The target is the ribosomal silencing factor RsfS from Gemmatimonadota.

Target sequence: MAERPPSPGESIARRAAALASDMKANDILVLDLRGVTDMTDFFVIASGTSDTHVRAVAEHIQAGLKDGGVSTTMTEGLTQGRWALLDYAHTVIHVFHPTLRQYYQLERLWGDATPVPLNTEATQGAR

Starting nanobody, numbered sequentially along the chain: QVQLVESGGGLVRTGGSLRLSCAASGSISDLNIWKWYRQAPGLQREWIATIGAYGSTKYASSVEGRFTGSRENEETVYLYLNNLEPEDTAVYYCEVFDYIRLRSYWGQGTQVTVSS

The two are predicted to dock like this:
């Protein structure tokens, strides 16, 4: 609990996961990549149900983080709604169309990354 | 097993132009991001451009409006350097990050020298 303070990336990742859940995204996962790659510290992964939903989830995350004073460094893929990427330097957020989520099987490919436990409270009702 | 090779550097006069290229030898996943950096003697490496998988671009303020990045194909990106100044003298590096393999690949760099 108090082993060390959460990094800025972890705080962003947890807020992004909550924002994705608020928009009813599926299969939300946060991965700790420290020790796996130097590219970033955390991934947030979520799936929409359609290209429109992917875009809506990504836009909601971006707006929610901006309201908290956190701006993205780059976005890509929002218009297409297949793979939306929101780059926050220490955290990278991926929102996938379900077809791409299944195709890449990212949880298996990223097996060296450590899952960050997320709260299991009433967010299940939103799915 | 991906190797990146930068090319296109050289000696050019102030106000001149160059096109740098970065080519990968090997397959990179469709989920990727390309970046250009430069390092002048005695200074830290500086990010200057990002080129996304869908062709979106972003530039450091020091080069915006003068440099243009583009994606040729799945394995090659370019950086067009225009209106070069002596301060642009540096070794230019490319990087690609493969989101599926969680790996960065770097080139060896190409020297750009801008004379007065």
């Amino acid at each position: 609990m108090a082993e060390r303070p959460p990094s800025p990336g972890e705080s962003i990742a947890r807020r992004a996961a909550a924002l994705a859940s608020d928009m009813k995204a599926n299969d939300i996962l946060v991965l700790d990549l420290r020790g796996v790659t130097d590219m970033t510290d955390f991934f947030v992964i979520a799936s929409g149900t359609s290209d429109t939903h992917v875009r809506a989830v990504a836009e909601h995350i971006q707006a929610g983080l901006k309201d908290g004073g956190v701006s993205t460094t780059m976005t890509e893929g929002l218009t297409q709604g297949r793979w939306a990427l929101l780059d926050y330097a220490h955290t990278v957020i991926h929102v996938f169309h379900p077809t791409l989520r299944q195709y890449y099987q990212l949880e298996r490919l990223w097996g060296d990354a450590t899952p960050v436990p997320l709260n299991t409270e009433a967010t299940q009702g939103a799915r | 097993q991906v190797q990146l090779v930068e090319s296109g550097g050289g000696l050019v006069r102030t106000g001149g132009s160059l096109r740098l290229s970065c080519a990968a030898s090997g397959s990179i996943s469709d989920l990727n991001i390309w970046k250009w950096y430069r390092q002048a003697p005695g200074l830290q490496r500086e990010w200057i451009a990002t080129i996304g998988a869908y062709g979106s671009t972003k530039y450091a303020s020091s080069v915006e409006g003068r440099f243009t990045g583009s994606r040729e194909n799945e394995e090659t990106v370019y950086l067009y350097l225009n209106n070069l100044e002596p301060e642009d003298t540096a070794v230019y590096y490319c990087e690609v990050f493969d989101y599926i393999r969680l790996r960065s690949y770097w080139g060896q760099g190409t020297q750009v020298t801008v004379s007065s």

All structures and outcomes here come from computation, and none has been measured experimentally.

## Design 1

What happens when the nanobody receives K58S, F97Q and Y99R?

Prediction: The modelled interaction gets far weaker, with no reliable pose. Originally, K58 touches target T73, F97 meets target T37 and M39, and CDR3's Y99 lies against target M39, F43, W83, L85, V92 and H94. Charged arginine probably suits that largely hydrophobic patch poorly, though the mutations cannot be separated.

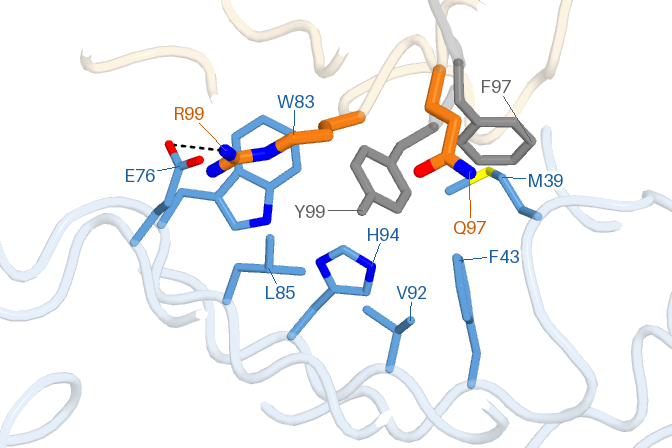
Y99R and F97Q near target M39, F43 and W83, with old side chains gray, new ones orange and target residues blue. Only one of the repeated predictions is pictured each time, with dashes for its possible hydrogen bonds; some don't hold up in repeat predictions, and the text doesn't count them.

## Design 2

How do G52H and A53N in CDR2 affect the starting design?

Prediction: They are predicted to diminish binding. H52 reaches target E76 and N53 meets target W83, but position 53 loses its backbone hydrogen bond to E76, and binder Y54 leaves target Q80. Larger residues may displace the loop.

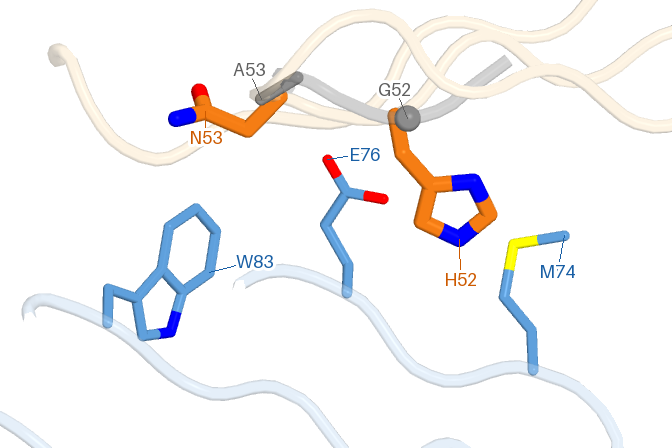
G52H and A53N beside target M74, E76 and W83.

## Design 3

What follows from N32Y, I33L and Y54F?

Prediction: Predicted binding hardly changes, so the start remains the best design so far. Position 32 still only grazes target W83, and L33 keeps the contact with target M74. F54 retains the backbone hydrogen bond to target E76, suggesting that the tyrosine hydroxyl is dispensable.

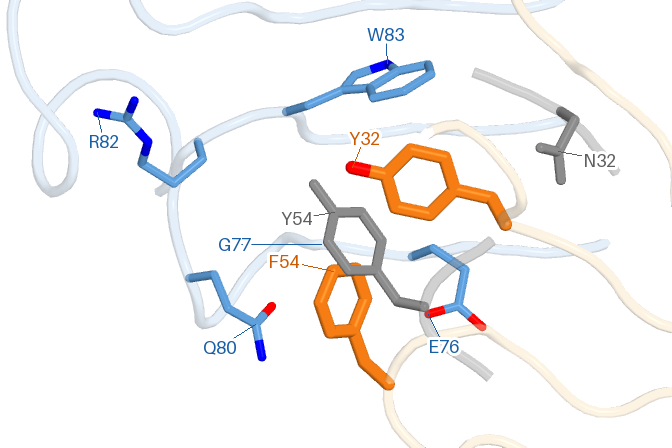
Y54F and N32Y near target E76, Q80 and W83.

## Design 4

How does CDR3 respond to Y99P with L102I?

Prediction: Predicted binding is much weaker, and no dependable complex emerges. Proline lacks tyrosine's broad ring and backbone NH. Isoleucine branches earlier than L102, which may alter the fit against target F43 and W110.

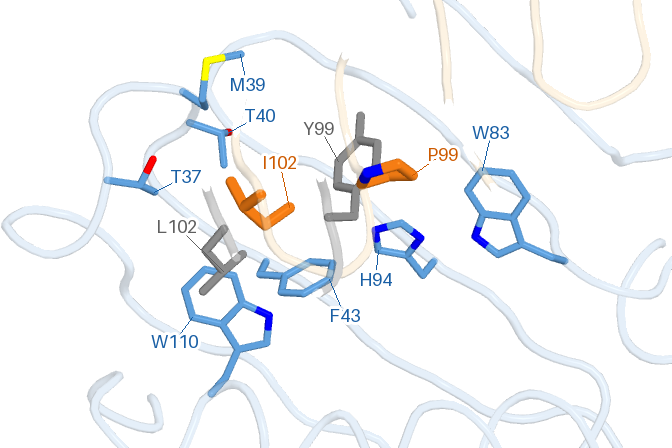
Y99P and L102I near target F43, H94 and W110.

## Design 5

What do G52L and L102N do?

Prediction: The pair is predicted to be very harmful, leaving the pose uncertain. Leucine may crowd the spot where G52 skims target M74 and E76, while polar asparagine seems a poor partner for the rings of target F43 and W110.

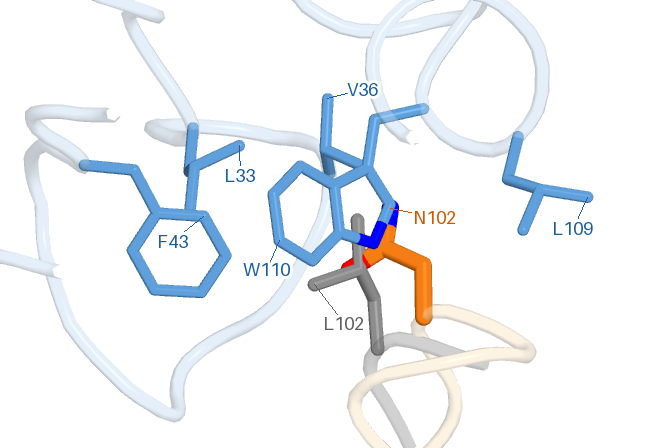
L102N beside target F43, L109 and W110.

## Design 6

Do T50V and K58A change the interaction?

Prediction: They are predicted to be harmless, without improving it. V50 rests on target M74 as the similarly shaped threonine does, and A58 nearly loses touch with target T73. The lysine's contact appears to matter little.

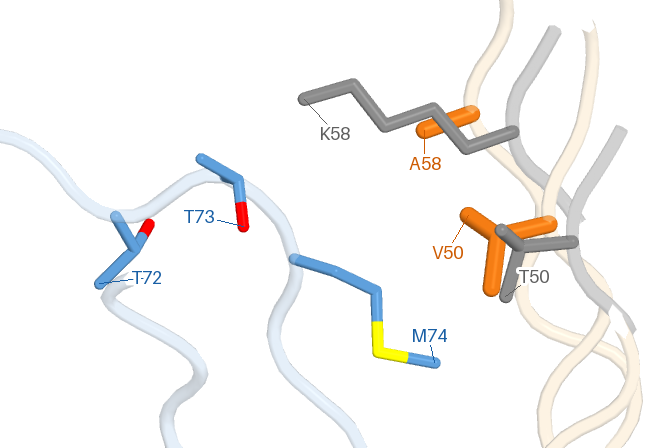
K58A and T50V near target T73 and M74.

## Design 7

What is the effect of L31V with S56A?

Prediction: The modelled interaction stays about level. In CDR1, the shorter V31 keeps target W83 and Y104 but loses F96. A56 still meets target E76, and binder A53 gains target W83, perhaps compensating.

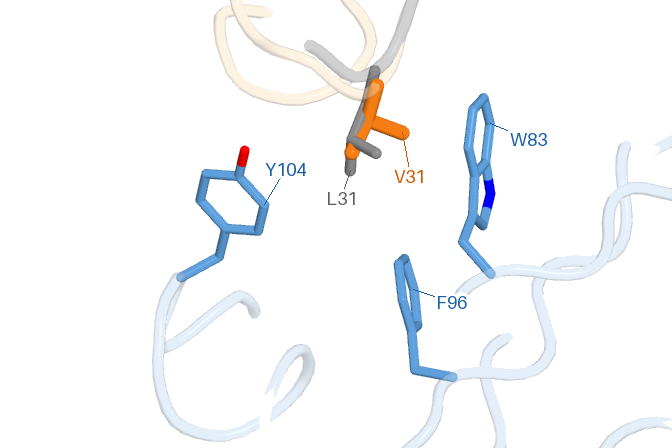
L31V beside target W83, F96 and Y104.

## Design 8

How does the starting design fare with L31M, Y54R and Y99A?

Prediction: Binding is predicted to diminish sharply, with no trustworthy pose. Methionine keeps position 31 hydrophobic, and arginine brings charge near target E76. Alanine removes the ring that spans the patch around target L85, making it the likeliest cause.

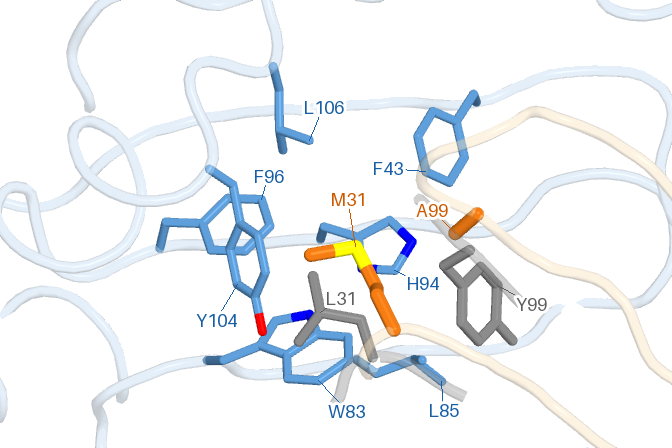
Y99A and L31M near target W83, L85 and F96.

## Design 9

What comes of pairing L31N with A53G?

Prediction: The modelled interaction gets weaker. Of leucine's aromatic partners, target W83, F96 and Y104, polar N31 keeps only W83. Flexible G53 loses the backbone hydrogen bond to target E76. Either loss could contribute.

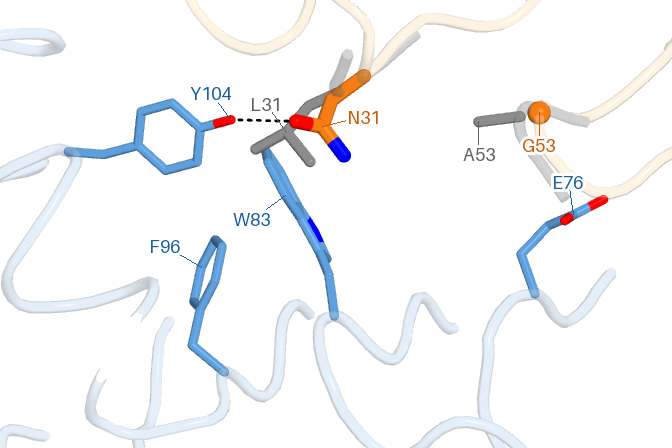
L31N and A53G near target E76, W83 and F96.

## Design 10

What happens with the larger rings of D30Y and L102W?

Prediction: Predicted binding is far weaker, and the nanobody cannot be placed reliably. D30 only brushes target W83 and Y104, whereas L102 already sits against target F43 and W110, where tryptophan may not fit.

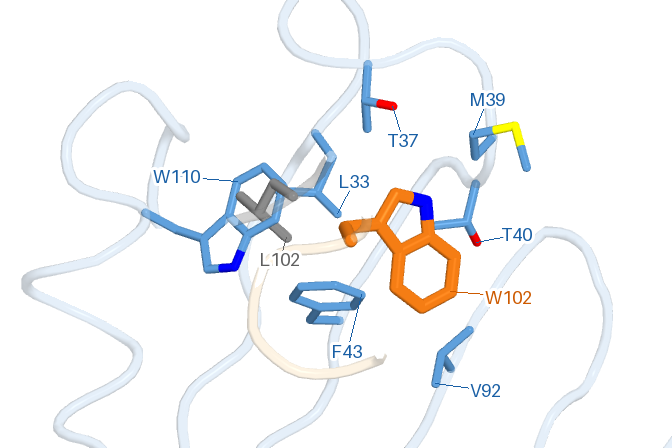
L102W near target M39, F43 and W110.

## Design 11

What do Y99V and L102H bring?

Prediction: They are predicted to be strongly harmful, and the pose is unresolved. Valine probably covers too little of the patch around target L85 and V92, while histidine puts a polar ring where leucine meets target F43.

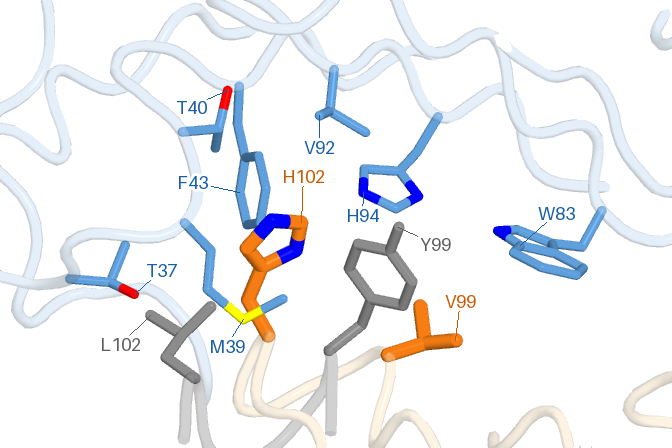
Y99V and L102H near target F43, W83 and V92.

## Design 12

How do N32R, Y54I and K58F act together?

Prediction: The modelled interaction gets much weaker, with no credible pose. Isoleucine replaces the ring lying on target E76, G77 and Q80, and the other mutations alter minor contacts with target W83 and T73. The old contacts do not reveal the cause.

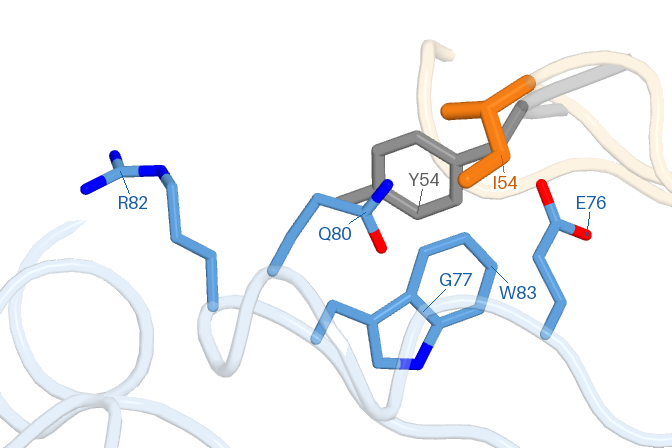
Y54I beside target E76, G77 and Q80.

## Design 13

What results from G52V with Y99H?

Prediction: Binding is predicted to diminish greatly, and no pose is convincing. Histidine is smaller and more polar than Y99, and valine adds bulk near target M74 and E76. Every replacement at either position accompanies a loss, though never as a lone mutation.

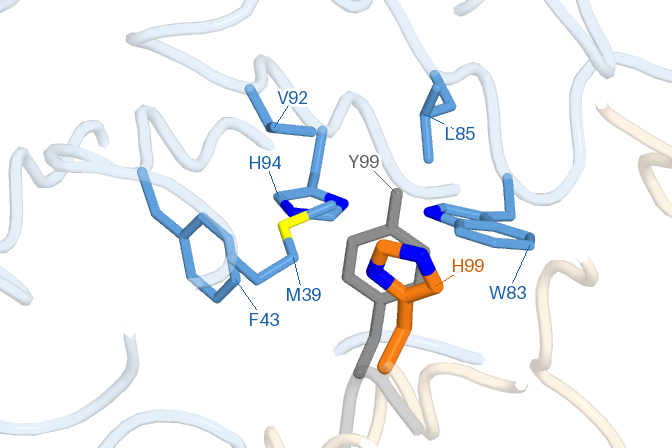
Y99H laid onto the earlier design's pose, near target F43, W83 and L85.

## Design 14

What is the effect of D30P and R101Y?

Prediction: The pair is predicted to boost binding and is carried forward as the best design so far. R101 has no steady contact, but Y101 rests on target L109, plausibly burying hydrophobic surface. P30, like aspartate, only skims target W83 and Y104, though it may stiffen CDR1. The pose shifts: binder Y99 gains a hydrogen bond to target D87, while binder L31 leaves target F96 and Y104.

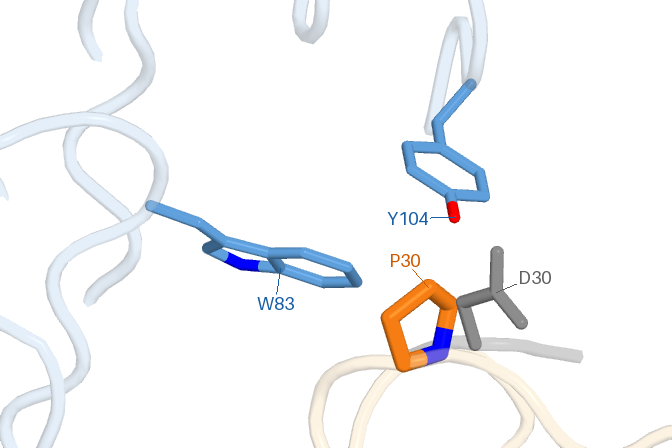
D30P beside target W83 and Y104.

## Design 15

What happens when Y54E and F97Y are added to the best design so far?

Prediction: Predicted binding is weaker. E54 gains hydrogen bonds to target E76, T79 and Q80, but its negative charge sits close to that of E76, and repulsion may outweigh them. Y97 simply keeps the contact with target M39.

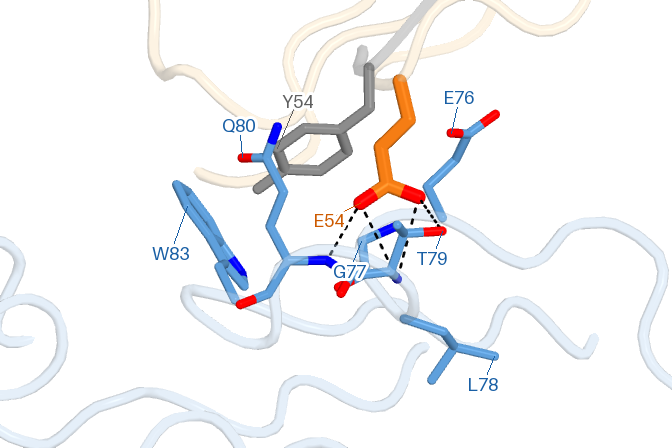
Y54E near target E76, T79 and Q80.

## Design 16

How do P30V and I100F affect Design 14?

Prediction: They are predicted to be neutral and are not kept. V30 packs against target W83 and Y104, with a backbone hydrogen bond to Y104. F100 adds target L109 to isoleucine's partners. However, binder S56 loses its hydrogen bond to target E76, possibly offsetting these gains.

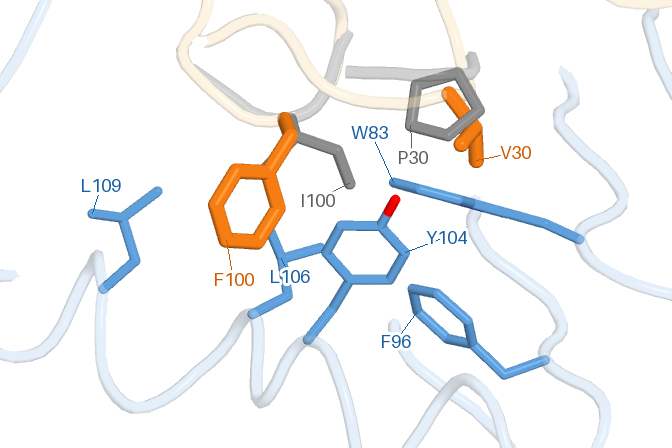
I100F and P30V near target W83, Y104 and L109.

## Design 17

What do L31I, I33V and Y54L do to Design 14?

Prediction: The modelled interaction gets stronger, and these mutations are kept. I31 holds target W83 and L85 and also reaches H94 and F96. V33 keeps target M74 but releases E76. L54 trades target G77 and Q80 for W83 and makes a backbone hydrogen bond to E76. Closer hydrophobic packing may explain the gain, though no mutation is isolated.

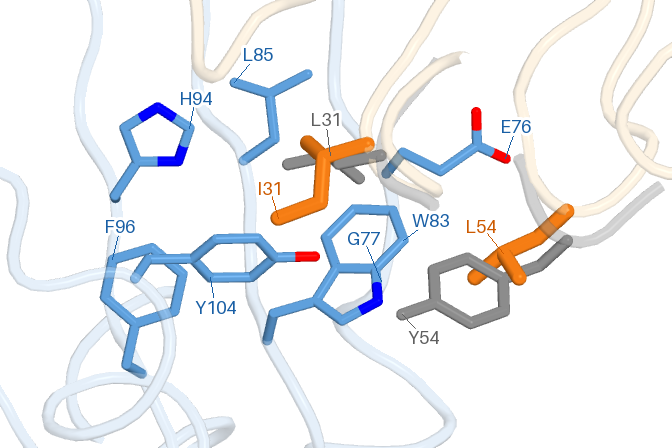
Y54L and L31I near target E76, W83, H94 and F96.

## What the target wants

Design 17 is the best overall, carrying D30P, L31I, I33V, Y54L and R101Y. Its modelled interface is confident, and its predicted binding is far stronger than the start's.

Final sequence: QVQLVESGGGLVRTGGSLRLSCAASGSISPINVWKWYRQAPGLQREWIATIGALGSTKYASSVEGRFTGSRENEETVYLYLNNLEPEDTAVYYCEVFDYIYLRSYWGQGTQVTVSS

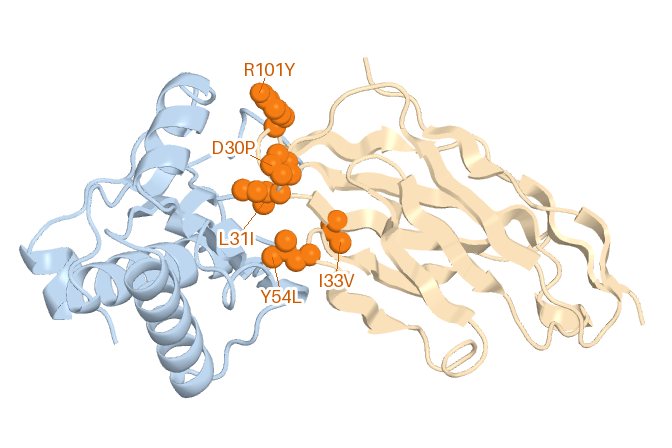
The final complex, with the target pale blue, the binder pale orange and mutated side chains as orange spheres.

The predictions favor hydrophobic side chains across the target's strands and neighboring helix. In CDR3, they favor keeping Y99 against target L85, V92 and D87, and L102 against target F43 and W110. Every design replacing either fares much worse, although each carries other mutations too. Isoleucine or phenylalanine at binder position 100 suits target Y104 and L106, and Y101 covers target L109.

In CDR1, the models prefer an aliphatic residue at 31 against target W83 and F96, and another at 33 on target M74. In CDR2, they favor small G52 and A53 and an uncharged residue such as leucine at 54, preserving backbone hydrogen bonds to target E76. They argue against bulk at 52, a polar residue at 31 and negative charge at 54.